# Design review: a minibinder against an oligo-beta-mannoside phosphotransferase IIB component

The target was the oligo-beta-mannoside-specific phosphotransferase enzyme IIB component from Bacillota, or possibly one domain of it.

Target sequence: MKKILLACSAGMSTSLLVSRMEEEAKARGIDAEIWAVTQDHVPSEMERADVLLIGPQMHFLKDKFSEIAEELKIPLDVIDHMAYGRVDGKAVLNQALELLSA

Starting minibinder, 91 residues: SAAELARYTFMVMLIIADAAQAARRYLKARAAKGEGGEAYKEYLSQKQQLKGRVEFIQMIIEDLEKKGNPDYKLLIEILKTLKSILEKILQ

The two are predicted to dock like this:
């Protein structure tokens, strides 16, 4: 099971993005757990994640989370801002999977 | 195309809704910031989150402008107005 953590704010856009990523994973037969947390919970949730995607509104936290990601040996990236804005679950899932296969 | 315009219109509506909520959280935290150390940490967190929205909105504006499609002009102006409002709130 691939464990994909999103660092995003709470809200309708985040819930919809996770749902669309889950729909795409299911359609492709990918065994994935996908969830989102606010910035204060990211460090503790990273301990059980295989990859971290950071919402573009939180890009300023990339350096802080990179330190933790290196310690935990998990990849991270900032979600493409247009994919996030369009709520493109396929594009964001692909971004996570590319990081996992690197 | 009409489908692309609809998708960007939906995107702008989501951005507006999210920005309004972020502004509300920031203003609430700003009003409470003197109540103790945890309230001040919350204020700083909400301020950074609202600033992140401003930066995100700017990136979306730039990408829409690069497409060069006059049909997006109203969406771009809406986003620029939203950005300006958020910047004034952050003053």
């Amino acid at each position: 099971m691939k464990k994909i953590l999103l660092a995003c704010s709470a809200g309708m856009s985040t819930s919809l993005l996770v749902s669309r990523m889950e729909e795409e994973a299911k359609a492709r037969g990918i065994d994935a757990e996908i969830w989102a947390v606010t910035q204060d919970h990211v460090p503790s949730e990273m301990e059980r994640a295989d990859v971290l995607l950071i919402g573009p509104q939180m890009h300023f936290l990339k350096d802080k989370f990179s330190e933790i990601a290196e310690e935990l040996k998990i990849p991270l990236d900032v979600i493409d801002h247009m994919a996030y804005g369009r709520v493109d679950g396929k594009a964001v899932l692909n971004q996570a999977l590319e990081l996992l296969s690197a | 195309s009409a489908a692309e315009l609809a998708r960007y219109t939906f995107m702008v509506m989501l951005i507006i809704a999210d920005a309004a909520q972020a502004a509300r959280r920031y203003l609430k935290a700003r009003a409470a910031k003197g109540e103790g150390g945890e309230a001040y940490k919350e204020y700083l967190s909400q301020k950074q989150q609202l600033k992140g929205r401003v930066e995100f909105i700017q990136m979306i504006i730039e990408d829409l402008e690069k497409k060069g499609n006059p049909d997006y002009k109203l969406l771009i102006e809406i986003l620029k107005t939203l950005k300006s409002i958020l910047e004034k709130i952050l003053q």

The site comprised the target's helix and loop residues around Ser9 to Leu16, Gln39, Pro56 to Phe60, and His81 to Val87. The binder faced it with helices 1 and 2.

Every structure here, and every gain, loss or lack of effect, was a computational estimate rather than a measurement. Each round applied substitutions to the best design so far, called the reference. Residues belong to the binder unless identified as the target's.

1. Gln48→Tyr changed a helix 2 residue that lay against target Phe60. The variant was predicted to bind about as tightly as the reference, which was kept. Tyrosine met the same phenylalanine, so pairing two aromatic rings apparently added little.

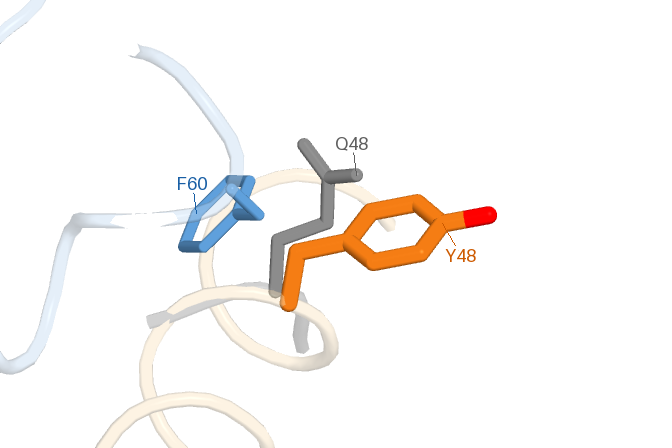
Gln48→Tyr beside target Phe60, with the old side chain gray, the new one orange and target residues blue. Dashes in these pictures mark polar contacts in a single prediction; some don't hold up in repeat predictions, and the text doesn't count them.

2. Leu14→Asn + Gln48→Ile + Phe56→Leu involved both helices. Leu14 had grazed target Met12, Ser13 and Val87, Gln48 had met target Phe60, and Phe56 had nestled among target Pro56, Gln57, His81 and Tyr84. The computed effect on binding was strongly unfavorable, and the reference stood. No reliable bound arrangement emerged. Losing the broad phenyl ring was a plausible cause, though not an isolated one.

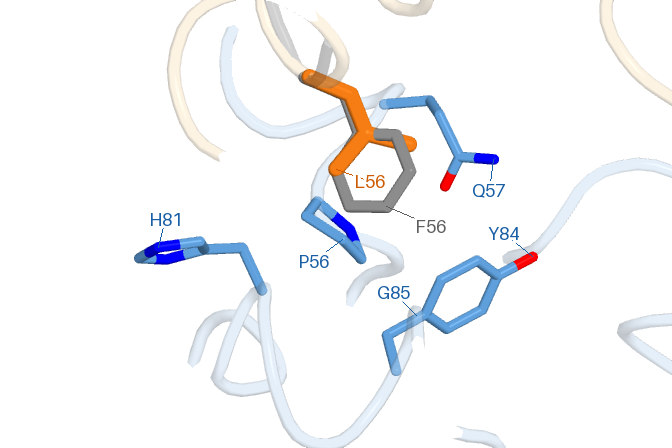
Phe56→Leu, overlaid on the earlier design's pose, with target Pro56, Gln57, His81 and Tyr84.

3. Met11→Ser shortened a helix 1 side chain resting on target Met82 and Gly85. Binding was expected to weaken greatly, so methionine stayed. The variant could not be placed with confidence. Serine was probably too small to cover this patch.

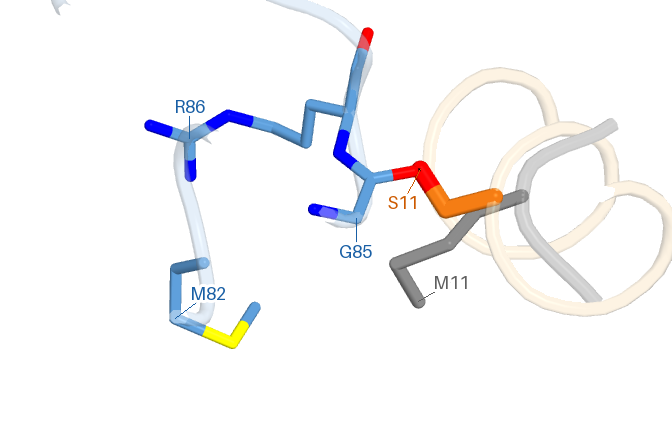
Met11→Ser with target Met82, Gly85 and Arg86.

4. Phe10→Leu + Glu55→Gln + Asp63→Ile altered a contact with target Leu16 and hydrogen bonds to target His59 and His81, respectively. Modelled binding dropped sharply, and none was kept. The complex was too uncertain to read. Isoleucine cannot reproduce aspartate's hydrogen bond, which may have contributed.

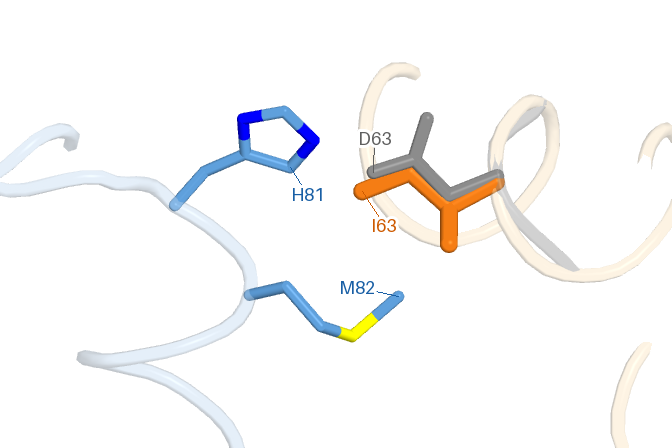
Asp63→Ile, overlaid on the earlier design's pose, with target His81 and Met82.

5. Leu14→Asn + Asp18→Asn + Gln49→Ser replaced lightly engaged residues. Leu14 had brushed target Met12, Ser13 and Val87, Asp18 target Ser9 and Gln57, and Gln49 target Ser9, Gln39 and Phe60. Versus the reference, the variant was predicted to bind worse and was set aside. Both asparagines just reached target Ser13, and the serine target Phe60. Such faint contacts did not explain the loss.

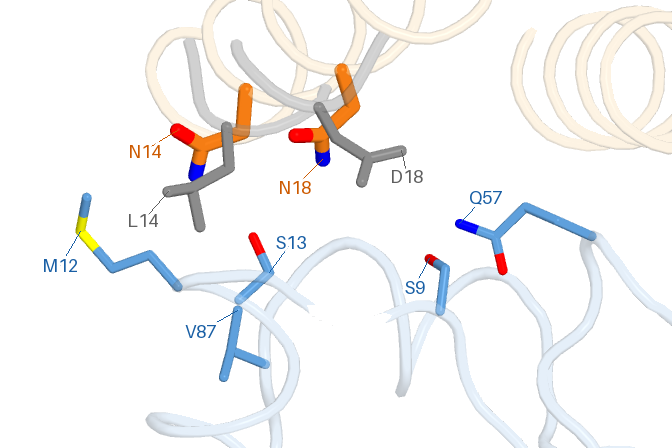
Asp18→Asn and Leu14→Asn with target Ser9, Met12, Ser13, Gln57 and Val87.

6. Tyr8→Asp exchanged a helix 1 ring that leaned on target Arg86. The modelled complex was far tighter, and the variant became the reference. Asp8 formed a salt bridge with that arginine, and Arg7 also settled against it. A complementary charge probably suited the positive guanidinium group better than aromatic packing had.

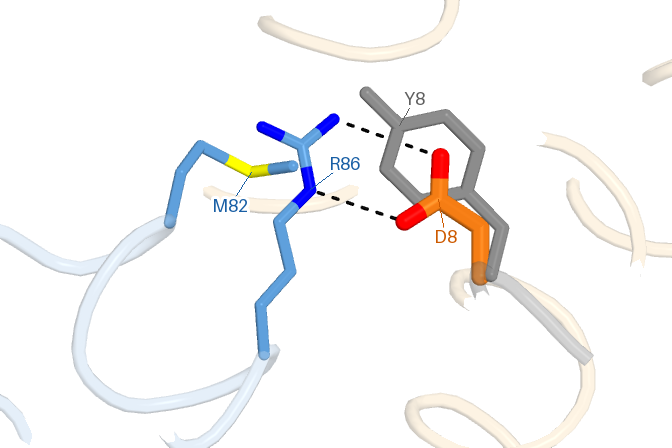
Tyr8→Asp with target Met82 and Arg86.

7. Tyr26→Phe + Gln49→Leu + Lys67→Met came next. Tyr26 had made no lasting contact, Gln49 had skimmed target Gln39 and Phe60, and Lys67 had held a positive charge near target Arg86. The predicted effect was favorable, and all three entered the reference. Leu49 lay against target Met58, while Phe26 and Met67 had no stable partners. Phe10 gained contact with target Leu16 and Ser45 a hydrogen bond to target Gln39, while Asp18 lost one to target Gln57. Added nonpolar contact and reduced repulsion could each have helped.

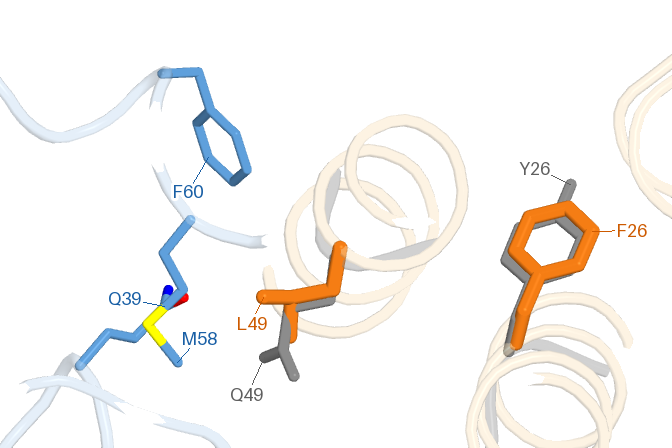
Gln49→Leu and Tyr26→Phe with target Gln39, Met58 and Phe60.

8. Leu64→Val trimmed a helix 2 residue in marginal contact with target Met82. Binding was expected to stay about the same, and leucine was retained. Valine was equally peripheral, which probably explained the result. The hydrogen bond from Ser45 to target Gln39 disappeared at no evident cost.

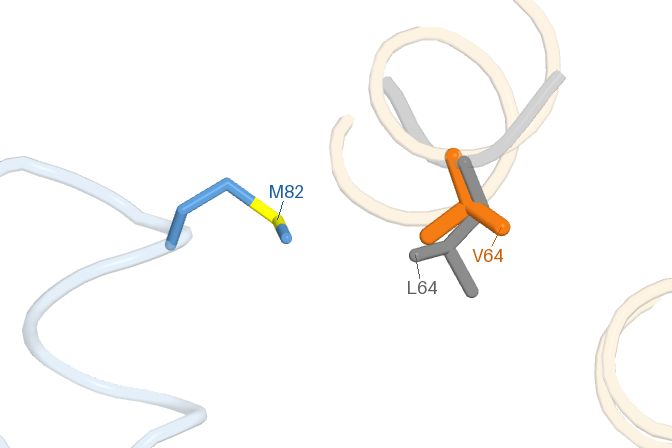
Leu64→Val beside target Met82.

9. Arg7→Asp + Met11→Asn + Arg53→Thr changed three contacting residues. Arg7 had lain against target Arg86 despite their like charges, Met11 had covered target Met82, Gly85 and Arg86, and Arg53 had hydrogen-bonded to target Ser9 and touched target Gln57. Modelled binding held steady, leaving the reference unchanged. Asp7 had no consistent partner, Asn11 kept only target Arg86, and Thr53 grazed target Gln57. Leu14 and Asp18 gained contacts around target Met12. These, or reduced repulsion, may have offset the loss of methionine.

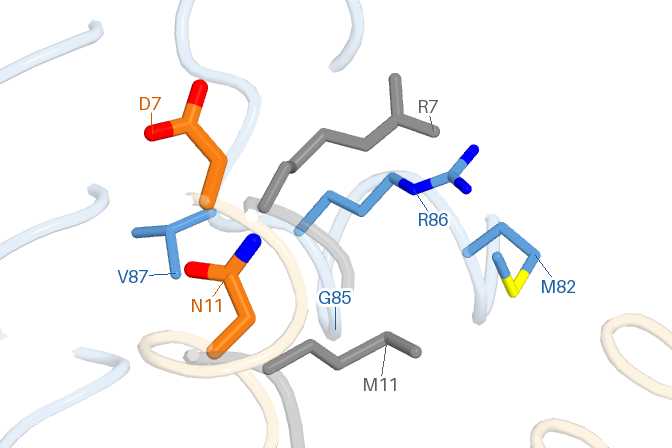
Met11→Asn and Arg7→Asp with target Met82, Gly85, Arg86 and Val87.

10. Asp8→Gln + Asp18→Tyr + Gln48→Leu affected, respectively, the salt bridge to target Arg86, a faint contact with target Gln57 and packing against target Phe60. The variant was predicted to bind far worse than the reference and was dropped. Gln8 hydrogen-bonded to the arginine, Leu48 kept its partner, and Tyr18 lay on target Met12 and Ser13, bonding to the latter's backbone. Arg25 gained a bond to the backbone of target Ala10, but Arg7, Phe10 and Phe56 lost contacts. The missing salt bridge was probably part of the cost.

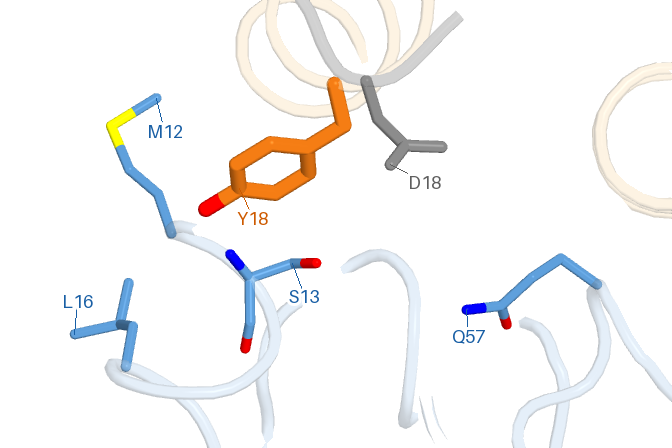
Asp18→Tyr with target Met12, Ser13, Leu16 and Gln57.

11. Gly52→Phe added a ring where helix 2 just reached target Gln57 and Phe60. The computed complex was much weaker, so glycine stayed. The ring pressed on both residues, while Ser45 lost its bond to target Gln39 and Gln48 its contact with target Phe60. The added bulk probably disturbed the seating of the helix.

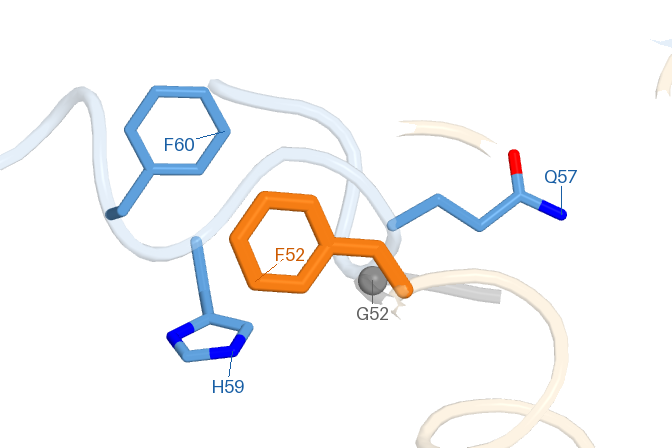
Gly52→Phe with target Gln57, His59 and Phe60.

12. Met11→Tyr + Arg53→Gln + Phe56→Tyr changed the residues at target Met82, Gly85 and Arg86, at target Ser9 and Gln57, and in the patch around target Pro56 and Tyr84. The predicted effect was strongly unfavorable, and the reference remained. Tyr11 lost target Met82 and Gln53 lost target Ser9, while Tyr56 kept its neighbors. Arg7 and Phe10 lost packing as Leu14 and Asp18 gained contacts. A poor fit at 11 or a hydroxyl in the nonpolar setting of 56 might have been responsible.

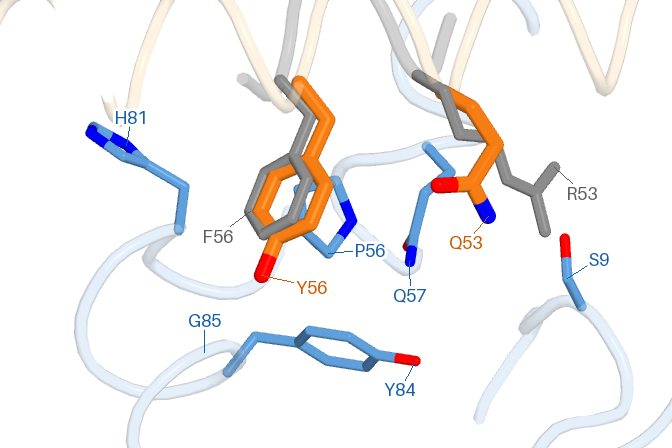
Phe56→Tyr and Arg53→Gln with target Ser9, Pro56, Gln57, His81 and Tyr84.

13. Asp8→Ser replaced the salt-bridge partner of target Arg86. Binding was expected to weaken, and aspartate was kept. Serine still hydrogen-bonded to the arginine, suggesting that the negative charge itself mattered.

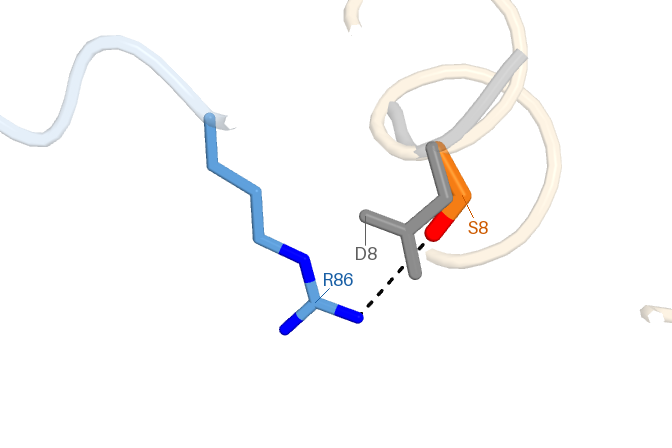
Asp8→Ser beside target Arg86.

14. Leu49→Phe + Phe56→Leu + Ile60→Asn reworked helix 2. Leu49 had touched target Met58, Phe56 target Pro56, Gln57, His81 and Tyr84, and Ile60 target His81 and Met82. Modelled binding fell steeply, and the variant was discarded. Phe49 also reached target Gln39 and Asp18 bonded to target Ser13, but Leu56 lost target Gln57 and Asn60 scarcely met its neighbors. Thinner nonpolar packing at 56 and 60 was a likely cause, although neither was tested alone.

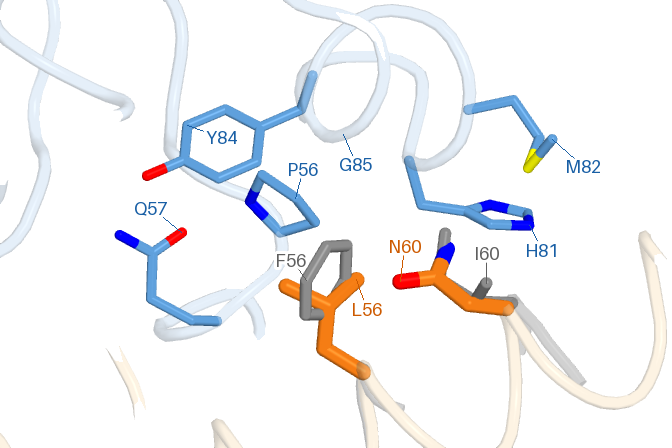
Phe56→Leu and Ile60→Asn with target Pro56, Gln57, His81, Met82 and Tyr84.

15. Arg53→Glu reversed the charge of a helix 2 residue that bonded to target Ser9 and rested on target Gln57. The variant was predicted to bind better than the reference and replaced it. Glu53 both touched and hydrogen-bonded to target Gln57. Leu14 now met target Met12, and Asp18 lay on target Gly11 and bonded to the backbone of target Met12. Similar helix 1 contacts had appeared without a net gain in rounds 9 and 12, so the carboxylate's bond to the glutamine amide may have mattered.

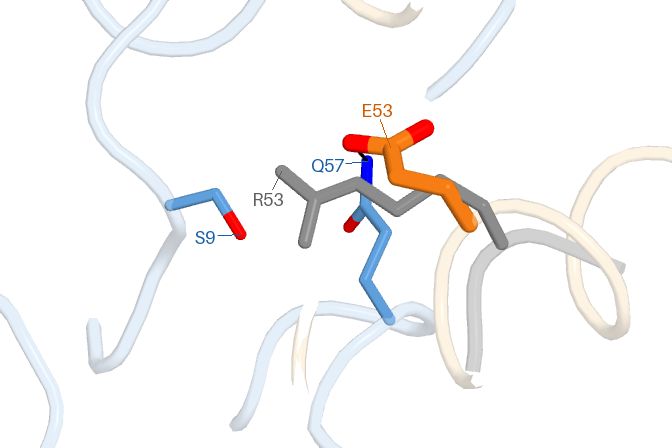
Arg53→Glu with target Ser9 and Gln57.

16. Arg7→Phe + Asp18→Tyr + Gly52→Leu spanned both helices. Arg7 had lain against target Arg86, Asp18 had touched target Gly11 and bonded to target Met12 and Ser13, and Gly52 had grazed target Gln57. The computed effect was strongly unfavorable, and none was carried forward. Phe7 kept its partner, Tyr18 met target Met12 and Ser13 without hydrogen bonds, and Leu52 pressed on target Gln57, Met58 and Phe60. Phe10 and Leu14 lost their packing. Crowding at 52, as inferred in round 11, and the lost aspartate bonds were both plausible causes.

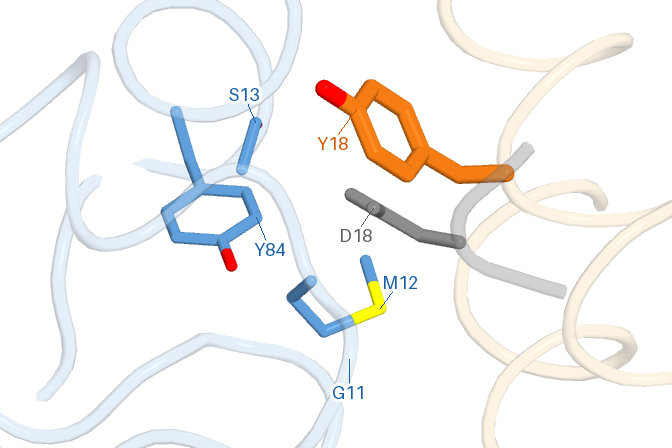
Asp18→Tyr with target Gly11, Met12, Ser13 and Tyr84.

17. Leu64→Ile reshaped the side chain that skirted target Met82. Binding was expected to remain about level, so the reference stood. Isoleucine made no persistent contact, again suggesting a peripheral position.

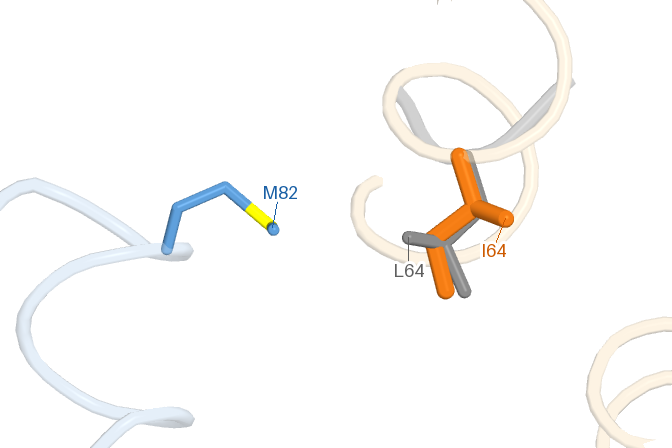
Leu64→Ile beside target Met82.

The best design overall came from round 15. It carried Tyr8→Asp + Tyr26→Phe + Gln49→Leu + Arg53→Glu + Lys67→Met and was predicted to bind far better than the start, with a confidently modelled interface.

Final sequence: SAAELARDTFMVMLIIADAAQAARRFLKARAAKGEGGEAYKEYLSQKQLLKGEVEFIQMIIEDLEKMGNPDYKLLIEILKTLKSILEKILQ

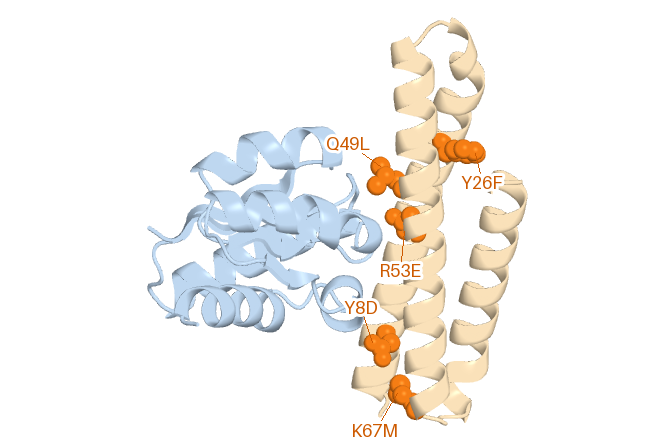
The final complex, target pale blue and binder pale orange, with side chains that differ from the start as orange spheres.

The predictions most directly favored an acid at binder position 8 facing target Arg86, glutamate at 53 beside target Gln57, and glycine rather than a bulky residue at 52. At 11 they favored methionine across target Met82 and Gly85 over serine, although asparagine was tolerated in one combination.

With less certainty, because the substitutions came in groups, they favored nonpolar packing by Phe56 and Ile60 around target His81, Leu49 on target Met58, Phe10 on target Leu16, and Leu14 on target Met12. The same caution applied to the hydrogen bonds from Asp18 to target Met12 and Ser13, Glu55 to target His59, and Asp63 to target His81, and to an uncharged residue at 67. Position 48 accepted tyrosine, and 64 accepted valine or isoleucine. The modelled results argued most clearly against a neutral residue at 8 or bulk at 52, and every variant that replaced Phe56 or put tyrosine at 18 was predicted to bind far worse.